# Designing a nanobody against a large polyvalent protein associated domain-containing protein

The target is a large polyvalent protein associated domain-containing protein, or possibly one domain of it. The site is a largely helical surface bordered by strands and loops.

Target sequence: MFKIKEITLTRLEGRVGSDCFEPVTVTTFDEAKHILRNWGLTAPEFGYDKVRVEITFEDGFVYMDRYDLKRNDDGDLRKHIWEVCLINSGQLKPEYLTDEEYEDYLKNIRCKDWRRFLDRYEI

The binder is a 114-residue nanobody, with three variable loops (CDR1 to CDR3) on a framework. Residues are numbered sequentially along each chain.

Starting sequence: QVQLQESGGGLVQAGGSLRLSCAASGSITSDATWGWYRQAPGKQREFVAISHGDFAAYAGSVKGRFTISRDNAKNTVYLQMNSLEPEDTAVYYCNVLDLNKAYWGQGTQVTVSA

The two are predicted to dock like this:
């Protein structure tokens, strides 16, 4: 399994055409958790509730995701990534989708290597 | 109830230094997360620095110039600001997240002249 080299968190302005805030780079999910929980405190007031997540692994692979500060108030980025991977690999149906909606979702996703991602990288 | 008071702001020439303090009145646990944000006129409040235990992190624009530190015995967080630039001009706010509750200070003005 490849280990995490760095995690870069970029808080996005929530508006069309707006750019991002200066990124913050950490090396562990626990460090990221403290940042994401802190940023979540300002999401209700400021409206900047989306975070671009870039995780660089030892082999140079970069995982990219988005984290919603309003919907995930615990800062647990690791749990969020696991859920995304399990949903996209067909192993976890989200509660908000019907079986038919989930089958359609799985047909339309571009990448089918999500299970292999969890096997290859230390998440 | 916890109240936060920032101090140490003022007017400083570009290239200069300031040290901000934020003292908490009331109980703050050793597991609290302390932070600094800033807001320039006409801009949105932005993250500056965070401290939790031995961990610290900074916005890219201040990394290498600013240092966050804490004195848990005094319930105080500090922001040492070196190599100040006019773009650092803002009201600086401290915050604390402790026991899933957030507290904010009233802010202290920092003005950096060219």
């Amino acid at each position: 399994m490849f280990k995490i080299k760095e995690i870069t968190l970029t808080r996005l302005e929530g508006r069309v055409g707006s750019d991002c805030f200066e990124p913050v780079t950490v090396t562990t999910f626990d460090e990221a958790k403290h940042i994401l929980r802190n940023w979540g405190l300002t999401a209700p007031e400021f409206g900047y509730d989306k975070v671009r997540v870039e995780i660089t692994f030892e082999d140079g692979f970069v995982y990219m995701d988005r984290y919603d500060l309003k919907r995930n108030d615990d800062g647990d980025l690791r749990k969020h990534i696991w859920e995304v991977c399990l949903i996209n690999s067909g192993q976890l149906k989200p509660e908000y989708l019907t079986d038919e909606e989930y089958e359609d979702y799985l047909k339309n996703i571009r990448c089918k290597d999500w299970r292999r991602f969890l096997d290859r990288y230390e998440i | 109830q916890v109240q936060l008071q920032e101090s140490g702001g003022g007017l400083v020439q570009a290239g200069g230094s300031l040290r901000l303090s934020c003292a908490a009145s009331g109980s703050i646990t050793s597991d609290a997360t302390w932070g600094w944000y800033r807001q320039a006129p006409g801009k949105q409040r932005e993250f500056v620095a965070i401290s939790h235990g031995d961990f610290a992190a900074y916005a890219g624009s201040v990394k290498g110039r600013f240092t966050i530190s804490r004195d848990n015995a005094k319930n105080t967080v500090y922001l040492q600001m070196n190599s100040l630039e006019p773009e650092d001009t803002a009201v600086y706010y401290c915050n604390v997240l402790d026991l899933n509750k957030a507290y904010w200070g009233q802010g202290t003005q920092v003005t950096v002249s060219a």

All structures and binding outcomes here are computed predictions, not experimental observations. Each round alters the best design so far, called the parent.

Round 1. Q: The binder's CDR2 receives leucine in place of Phe55 and phenylalanine in place of Tyr58. Phe55 rests against target Val26, Glu31, His34 and Ile35, while Tyr58 grazes Val24. What happens? A: Computed binding goes down sharply, and the parent stays. The variant has no reliable placement on the target. Losing the broad ring at 55 is the likelier cause, but the two changes are not separated.

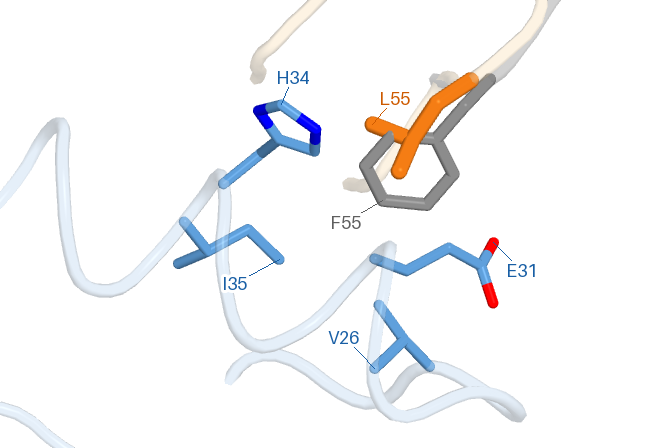
Leucine in place of Phe55 near target Val26, Glu31, His34 and Ile35, with the old side chain gray, the new one orange and target residues blue. Only one of the repeated predictions is pictured each time, with dashes for its possible hydrogen bonds; a bond that most other predictions lack is treated as absent in the text.

Round 2. Q: Ala59 in CDR2 lightly touches target Val24. What does threonine in its place do? A: It is predicted to improve binding and is carried forward. Thr59 brushes target Glu22, Pro23 and Val24, so its small, branched side chain may fit this loop edge more fully than a methyl group does.

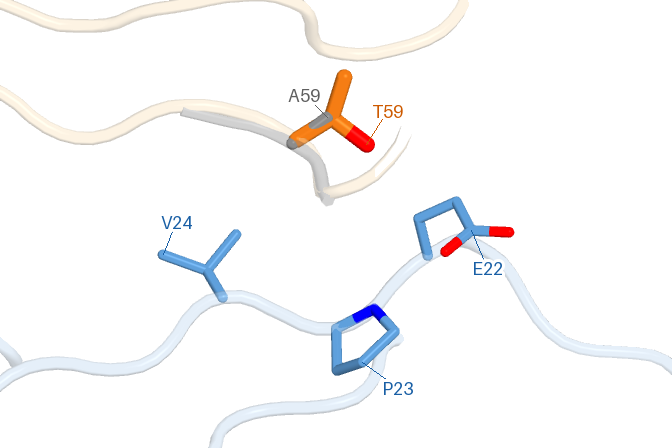
Threonine in place of Ala59, beside target Glu22, Pro23 and Val24.

Round 3. Q: Ala102 in CDR3 sits against target Leu41. How does aspartate in its place fare? A: The variant is predicted to bind far more weakly and is dropped. No dependable bound structure emerges. Pressing a charge against leucine probably costs the aspartate its surrounding water without supplying a polar partner.

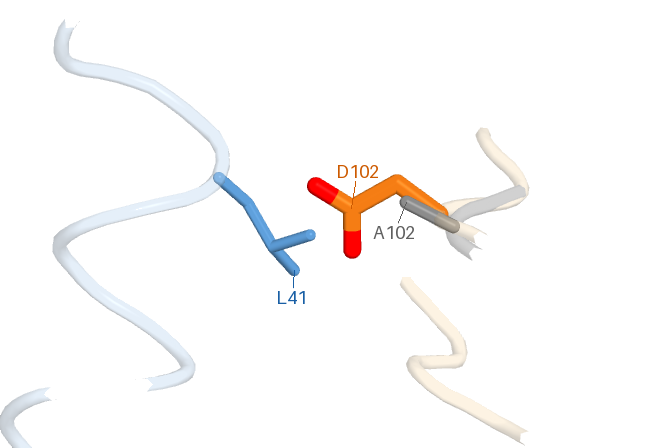
Aspartate in place of Ala102, overlaid on the parent's pose near target Leu41.

Round 4. Q: The binder takes histidine in place of Phe55 and serine in place of Asn100. Phe55 covers target Val26, Glu31, His34 and Ile35, and Asn100 in CDR3 hydrogen-bonds to target Arg37. What follows? A: The pair is predicted to weaken binding greatly and is not kept. Its contacts cannot be assigned with confidence. A smaller, more polar ring may cover the partly nonpolar patch poorly, though serine could also contribute.

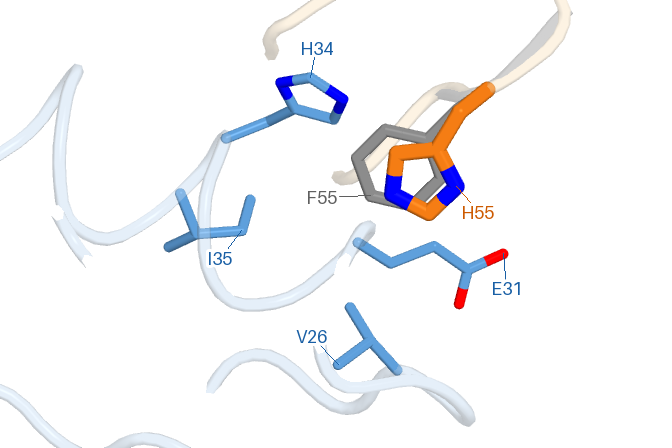
Histidine in place of Phe55, overlaid on the parent's pose near target Val26, Glu31, His34 and Ile35.

Round 5. Q: Binder Thr59 skims target Glu22, Pro23 and Val24. What comes of asparagine in its place? A: Computed binding goes down, so threonine stays. Asn59 still brushes Glu22 and Val24 but leaves Pro23, while binder Ala57 settles against target Ile35. Threonine's methyl group may suit the proline and valine better than an amide does.

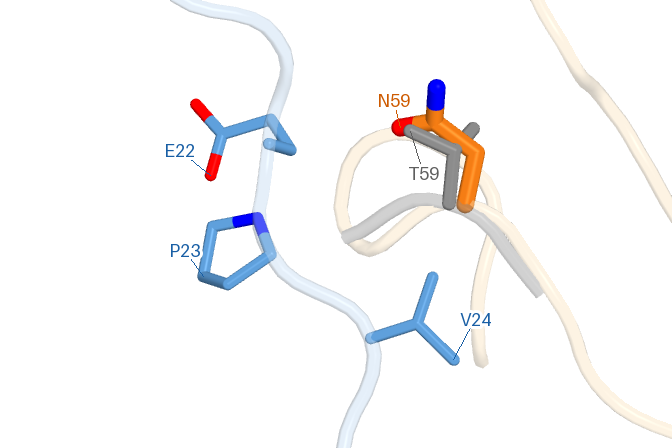
Asparagine in place of Thr59, beside target Glu22, Pro23 and Val24.

Round 6. Q: CDR2 gets tyrosine in place of Phe55 and lysine in place of Ala57. Phe55 lies on target Val26, Glu31, His34 and Ile35, and Ala57 just reaches Val24 and Ile35. How does the pair do? A: It underperforms badly in silico and is discarded. No convincing complex is modelled. Both changes add bulk and polarity near nonpolar target side chains, so either could be responsible.

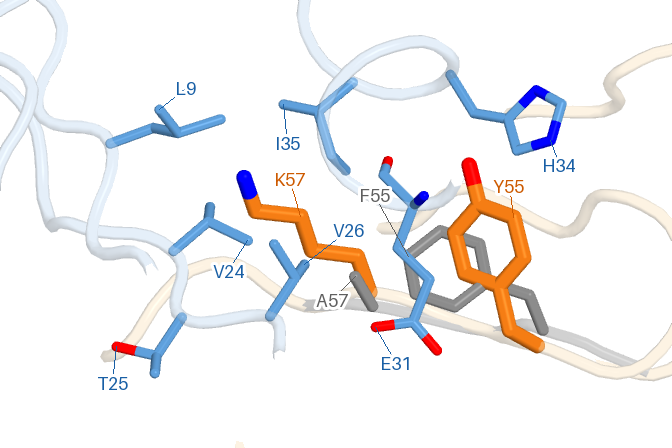
Tyrosine in place of Phe55 and lysine in place of Ala57, overlaid on the parent's pose near target Val24, Val26, Glu31, His34 and Ile35.

Round 7. Q: Binder Ala57 grazes target Val24 and Ile35, and binder Asn100 hydrogen-bonds to target Arg37. What about leucine in place of Ala57 with glutamate in place of Asn100? A: Together they are predicted to impair binding severely, and the parent stands. The binding geometry is unresolved. Glutamate could in principle pair with arginine, so crowding at 57 is a plausible cause, but neither change is tested alone.

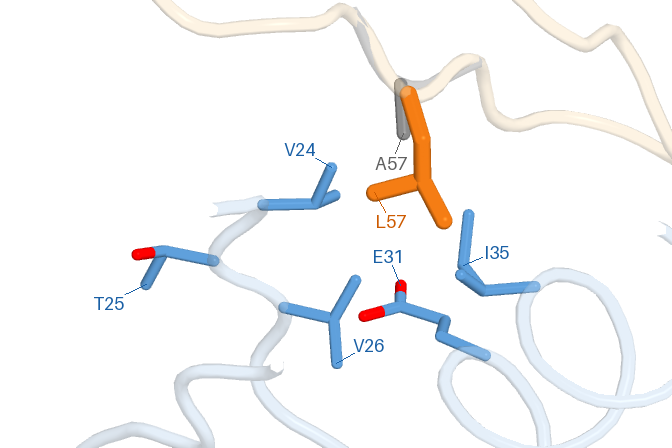
Leucine in place of Ala57, overlaid on the parent's pose near target Val24, Val26 and Ile35.

Round 8. Q: CDR3 takes phenylalanine in place of Asn100, which bonds to target Arg37, and glycine in place of Ala102, which leans on target Leu41. What is the result? A: Computed binding is about unchanged, and the parent is retained. Phe100 makes no lasting contact and Gly102 only brushes Leu41. Binder Thr59 and the backbones of Gly60 and Ser61 gain hydrogen bonds to target Glu22, which may offset those losses.

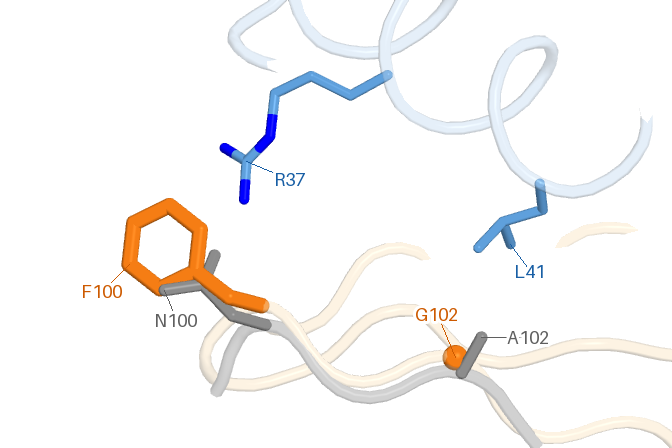
Phenylalanine in place of Asn100 and glycine in place of Ala102, with target Arg37 and Leu41.

Round 9. Q: Thr33 in CDR1 makes glancing contact with target His34. Does alanine in its place matter? A: It is predicted to weaken binding and is set aside. Ala33 has no steady contact. Binder Tyr37 and Asn95 each lose a hydrogen bond to target Asn38, and binder Ile50 loses its packing on Ile35, although bonds form to target Thr42, Glu22 and Pro23. Threonine may help seat its neighbours on the helix.

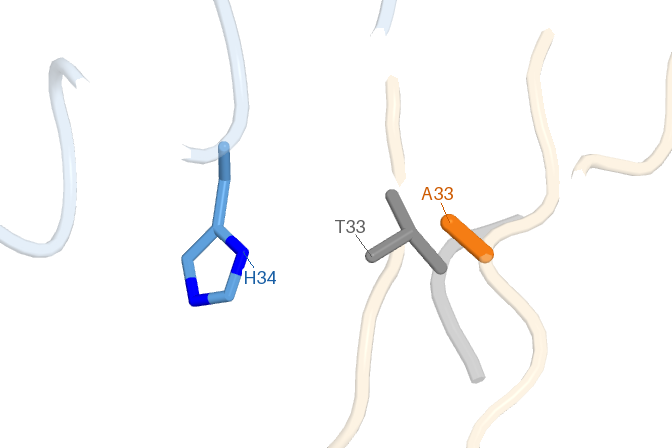
Alanine in place of Thr33, beside target His34.

Round 10. Q: His52 in CDR2 lies against target His34 and hydrogen-bonds to it. How does serine in its place compare? A: The variant is predicted to bind more weakly, so histidine remains. Ser52 keeps both kinds of contact, and binder Gly60 and Ser61 add bonds to target Pro23 and Glu22. The contacts do not explain the decline.

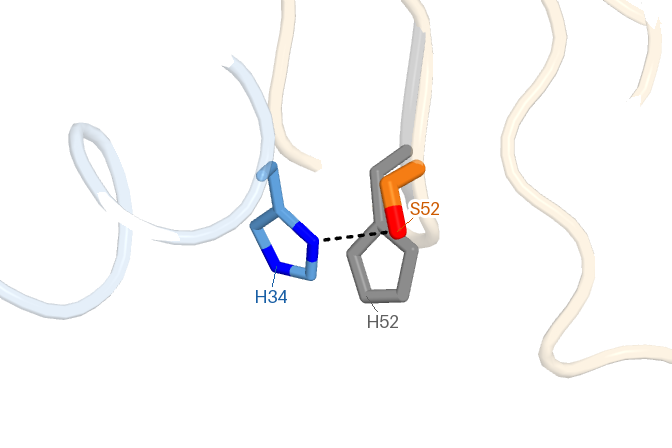
Serine in place of His52, beside target His34.

Round 11. Q: The binder now has serine in place of His52, the partner of target His34, and serine in place of Ala102, the partner of target Leu41. What happens? A: Computed binding goes down steeply, and neither is kept. Both serines touch those partners, but the His34 hydrogen bond disappears, and binder Tyr37 trades a bond to target Asn38's backbone for one to Thr42. Comparison with round 10 suggests that Ser102 adds a cost, perhaps by putting a hydroxyl against leucine.

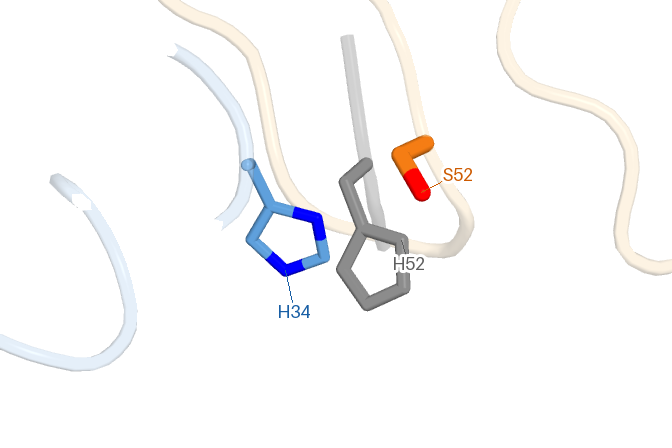
Serine in place of His52 in the two-change variant, beside target His34.

Round 12. Q: Binder Thr59 lightly meets target Glu22, Pro23 and Val24. What does tryptophan in its place bring? A: It is predicted to impair binding greatly and is rejected. The model finds no trustworthy docking arrangement. The double ring is probably too large for the space beside this loop.

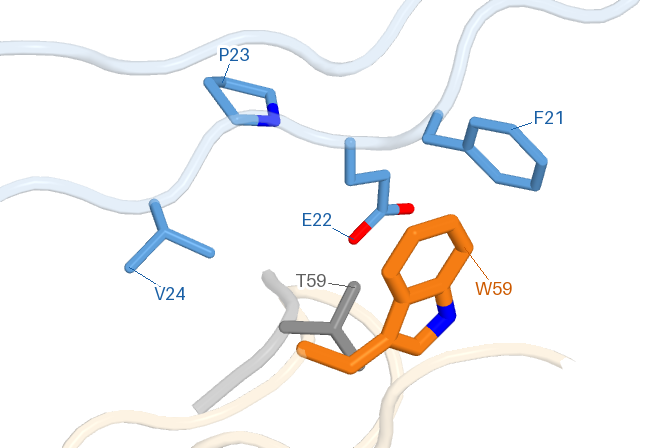
Tryptophan in place of Thr59, overlaid on the parent's pose near target Phe21, Glu22, Pro23 and Val24.

Round 13. Q: Ile50 in CDR2 presses on target His34, Ile35 and Asn38. How does leucine in its place fare? A: This variant is predicted to bind more tightly and becomes the parent. Leu50 meets the same three residues, so the contacts alone give no reason. Its different branching may fit the helix surface more comfortably.

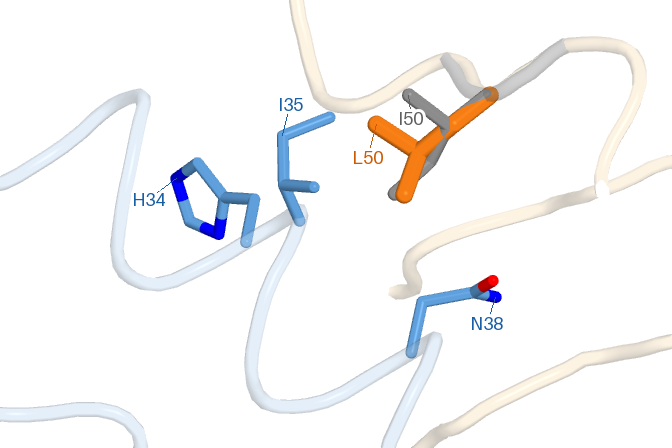
Leucine in place of Ile50, with target His34, Ile35 and Asn38.

Round 14. Q: CDR3 receives valine in place of Leu97, which rests on target Arg37 and Leu41, and aspartate in place of Lys101, which has no stable contact. What follows? A: The pair outperforms the parent in silico, and both changes are carried forward. Val97 lies against target Asn38 and Leu41, and Asp101 grazes Leu41. Binder Thr33 gains a hydrogen bond to Asn38, while binder Tyr37 loses some contact with it. A more compact residue at 97 may reseat the loop, or the charge reversal may help; the effects are not separated.

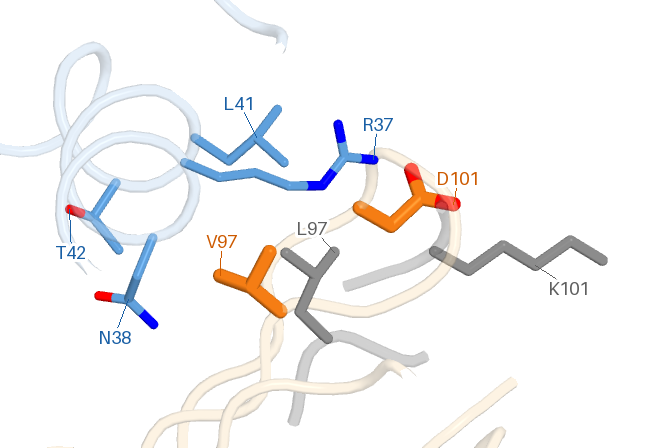
Valine in place of Leu97 and aspartate in place of Lys101, with target Arg37, Asn38, Leu41 and Thr42.

Round 15. Q: In this parent, binder Ala57 nestles against target Ile35. What does aspartate in its place do? A: It is predicted to weaken binding drastically, so alanine stays. The variant cannot be placed reliably. As with lysine and leucine here, extra bulk may be the problem, compounded by a charge facing isoleucine.

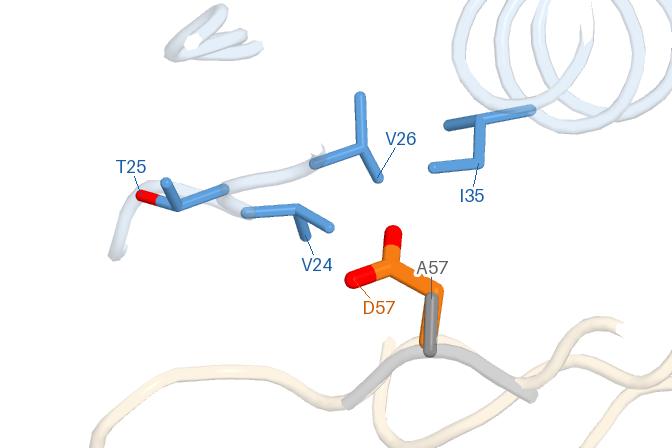
Aspartate in place of Ala57, overlaid on the parent's pose near target Val24, Thr25, Val26 and Ile35.

Round 16. Q: Asn95 in CDR3 hydrogen-bonds to target Asn38. What about glutamine in its place? A: Computed binding goes down, and the change is dropped. Gln95 keeps the bond, but binder Thr33 loses its own to Asn38, and contacts with target Glu22 rearrange. The extra methylene may disturb a closely spaced polar network.

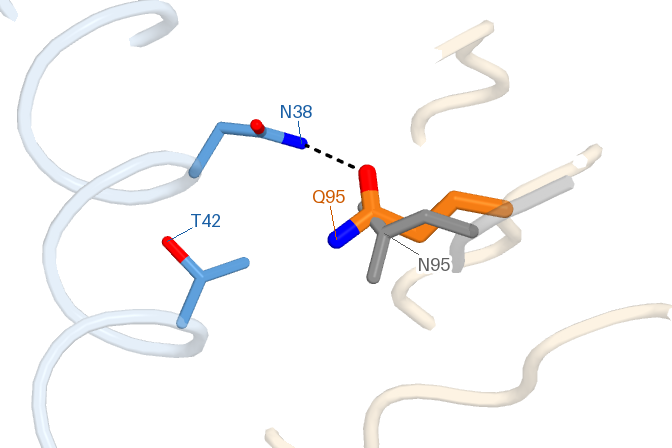
Glutamine in place of Asn95, with target Asn38 and Thr42.

Round 17. Q: The binder takes histidine in place of Tyr58, which skims target Pro23 and Val24, and lysine in place of Leu99, a CDR3 residue without a steady partner. What results? A: Predicted binding stays about level, and the parent is kept. His58 makes the same light contacts and Lys99 finds no partner, suggesting that both positions are peripheral. Binder Thr59 and Ser61 each exchange a hydrogen bond to target Glu22 for packing.

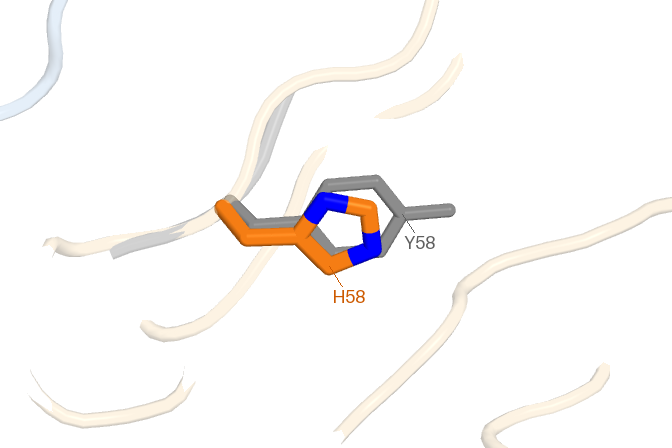
Histidine in place of Tyr58, with no target residue close enough to draw.

Round 18. Q: Binder Thr33 hydrogen-bonds to target Asn38, and binder Val97 sits on target Asn38 and Leu41. How do tyrosine in place of Thr33 and leucine in place of Val97 perform? A: They underperform heavily in silico and are discarded. Tyr33 bonds to target His34 and lies against it and Arg37, while Leu97 meets Asn38, Leu41 and Thr42. Binder Asn95 loses its bond to Asn38, and binder Gln44 parts from target Tyr48. The added bulk may shift the whole binder, though neither change is isolated.

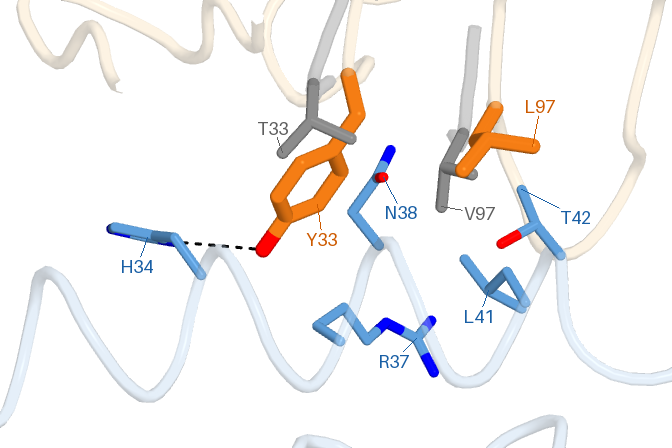
Tyrosine in place of Thr33 and leucine in place of Val97, with target His34, Arg37, Asn38, Leu41 and Thr42.

Round 19. Q: Binder Tyr58 brushes target Pro23 and Val24. What does histidine in its place do alone? A: Computed binding is essentially the same, so tyrosine stays. His58 grazes only Val24, and binder Thr59 and Ser61 again swap hydrogen bonds to target Glu22 for packing. That edge of the interface seems adaptable.

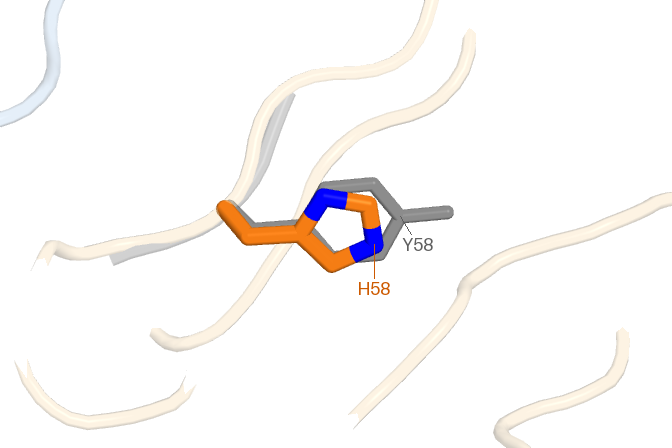
Histidine in place of Tyr58 as a single change, with no target residue near enough to show.

The best design comes from round 14. It has leucine in place of Ile50, threonine in place of Ala59, valine in place of Leu97 and aspartate in place of Lys101. It is predicted to bind far more tightly than the starting design, with moderate confidence in the modelled interface.

Final sequence: QVQLQESGGGLVQAGGSLRLSCAASGSITSDATWGWYRQAPGKQREFVALSHGDFAAYTGSVKGRFTISRDNAKNTVYLQMNSLEPEDTAVYYCNVVDLNDAYWGQGTQVTVSA

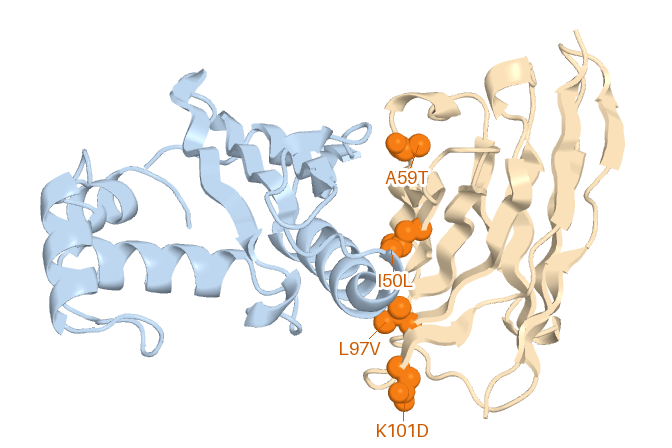
The final complex, with the target pale blue, the binder pale orange and side chains that differ from the start as orange spheres.

Against this target, the predictions favor a close-fitting CDR2 over target His34 and Ile35: phenylalanine at binder position 55, leucine at 50, histidine at 52 and a small alanine at 57. Around target Asn38 they favor short polar partners, binder Thr33 and Asn95. Target Leu41 is met by compact nonpolar residues, binder Ala102 and Val97, the latter favored together with Asp101. Threonine at 59 suits the loop around target Glu22.

The binder's framework, untested here, completes the modelled interface. Tyr37 bonds to target Asn38 and Thr42, Gln44 bonds to target Tyr48, Phe47 covers target Val24 and Trp39, and Arg45 and Trp104 rest on target Phe46.

Binder position 58 appears to tolerate histidine, and the bond from Asn100 may be dispensable. The predictions argue against replacing Phe55 or enlarging Ala57, though much of that evidence comes from paired changes. They also disfavor aspartate or serine at 102, asparagine or tryptophan at 59, a longer side chain at 95, and trimming the side chains at 33 or 52.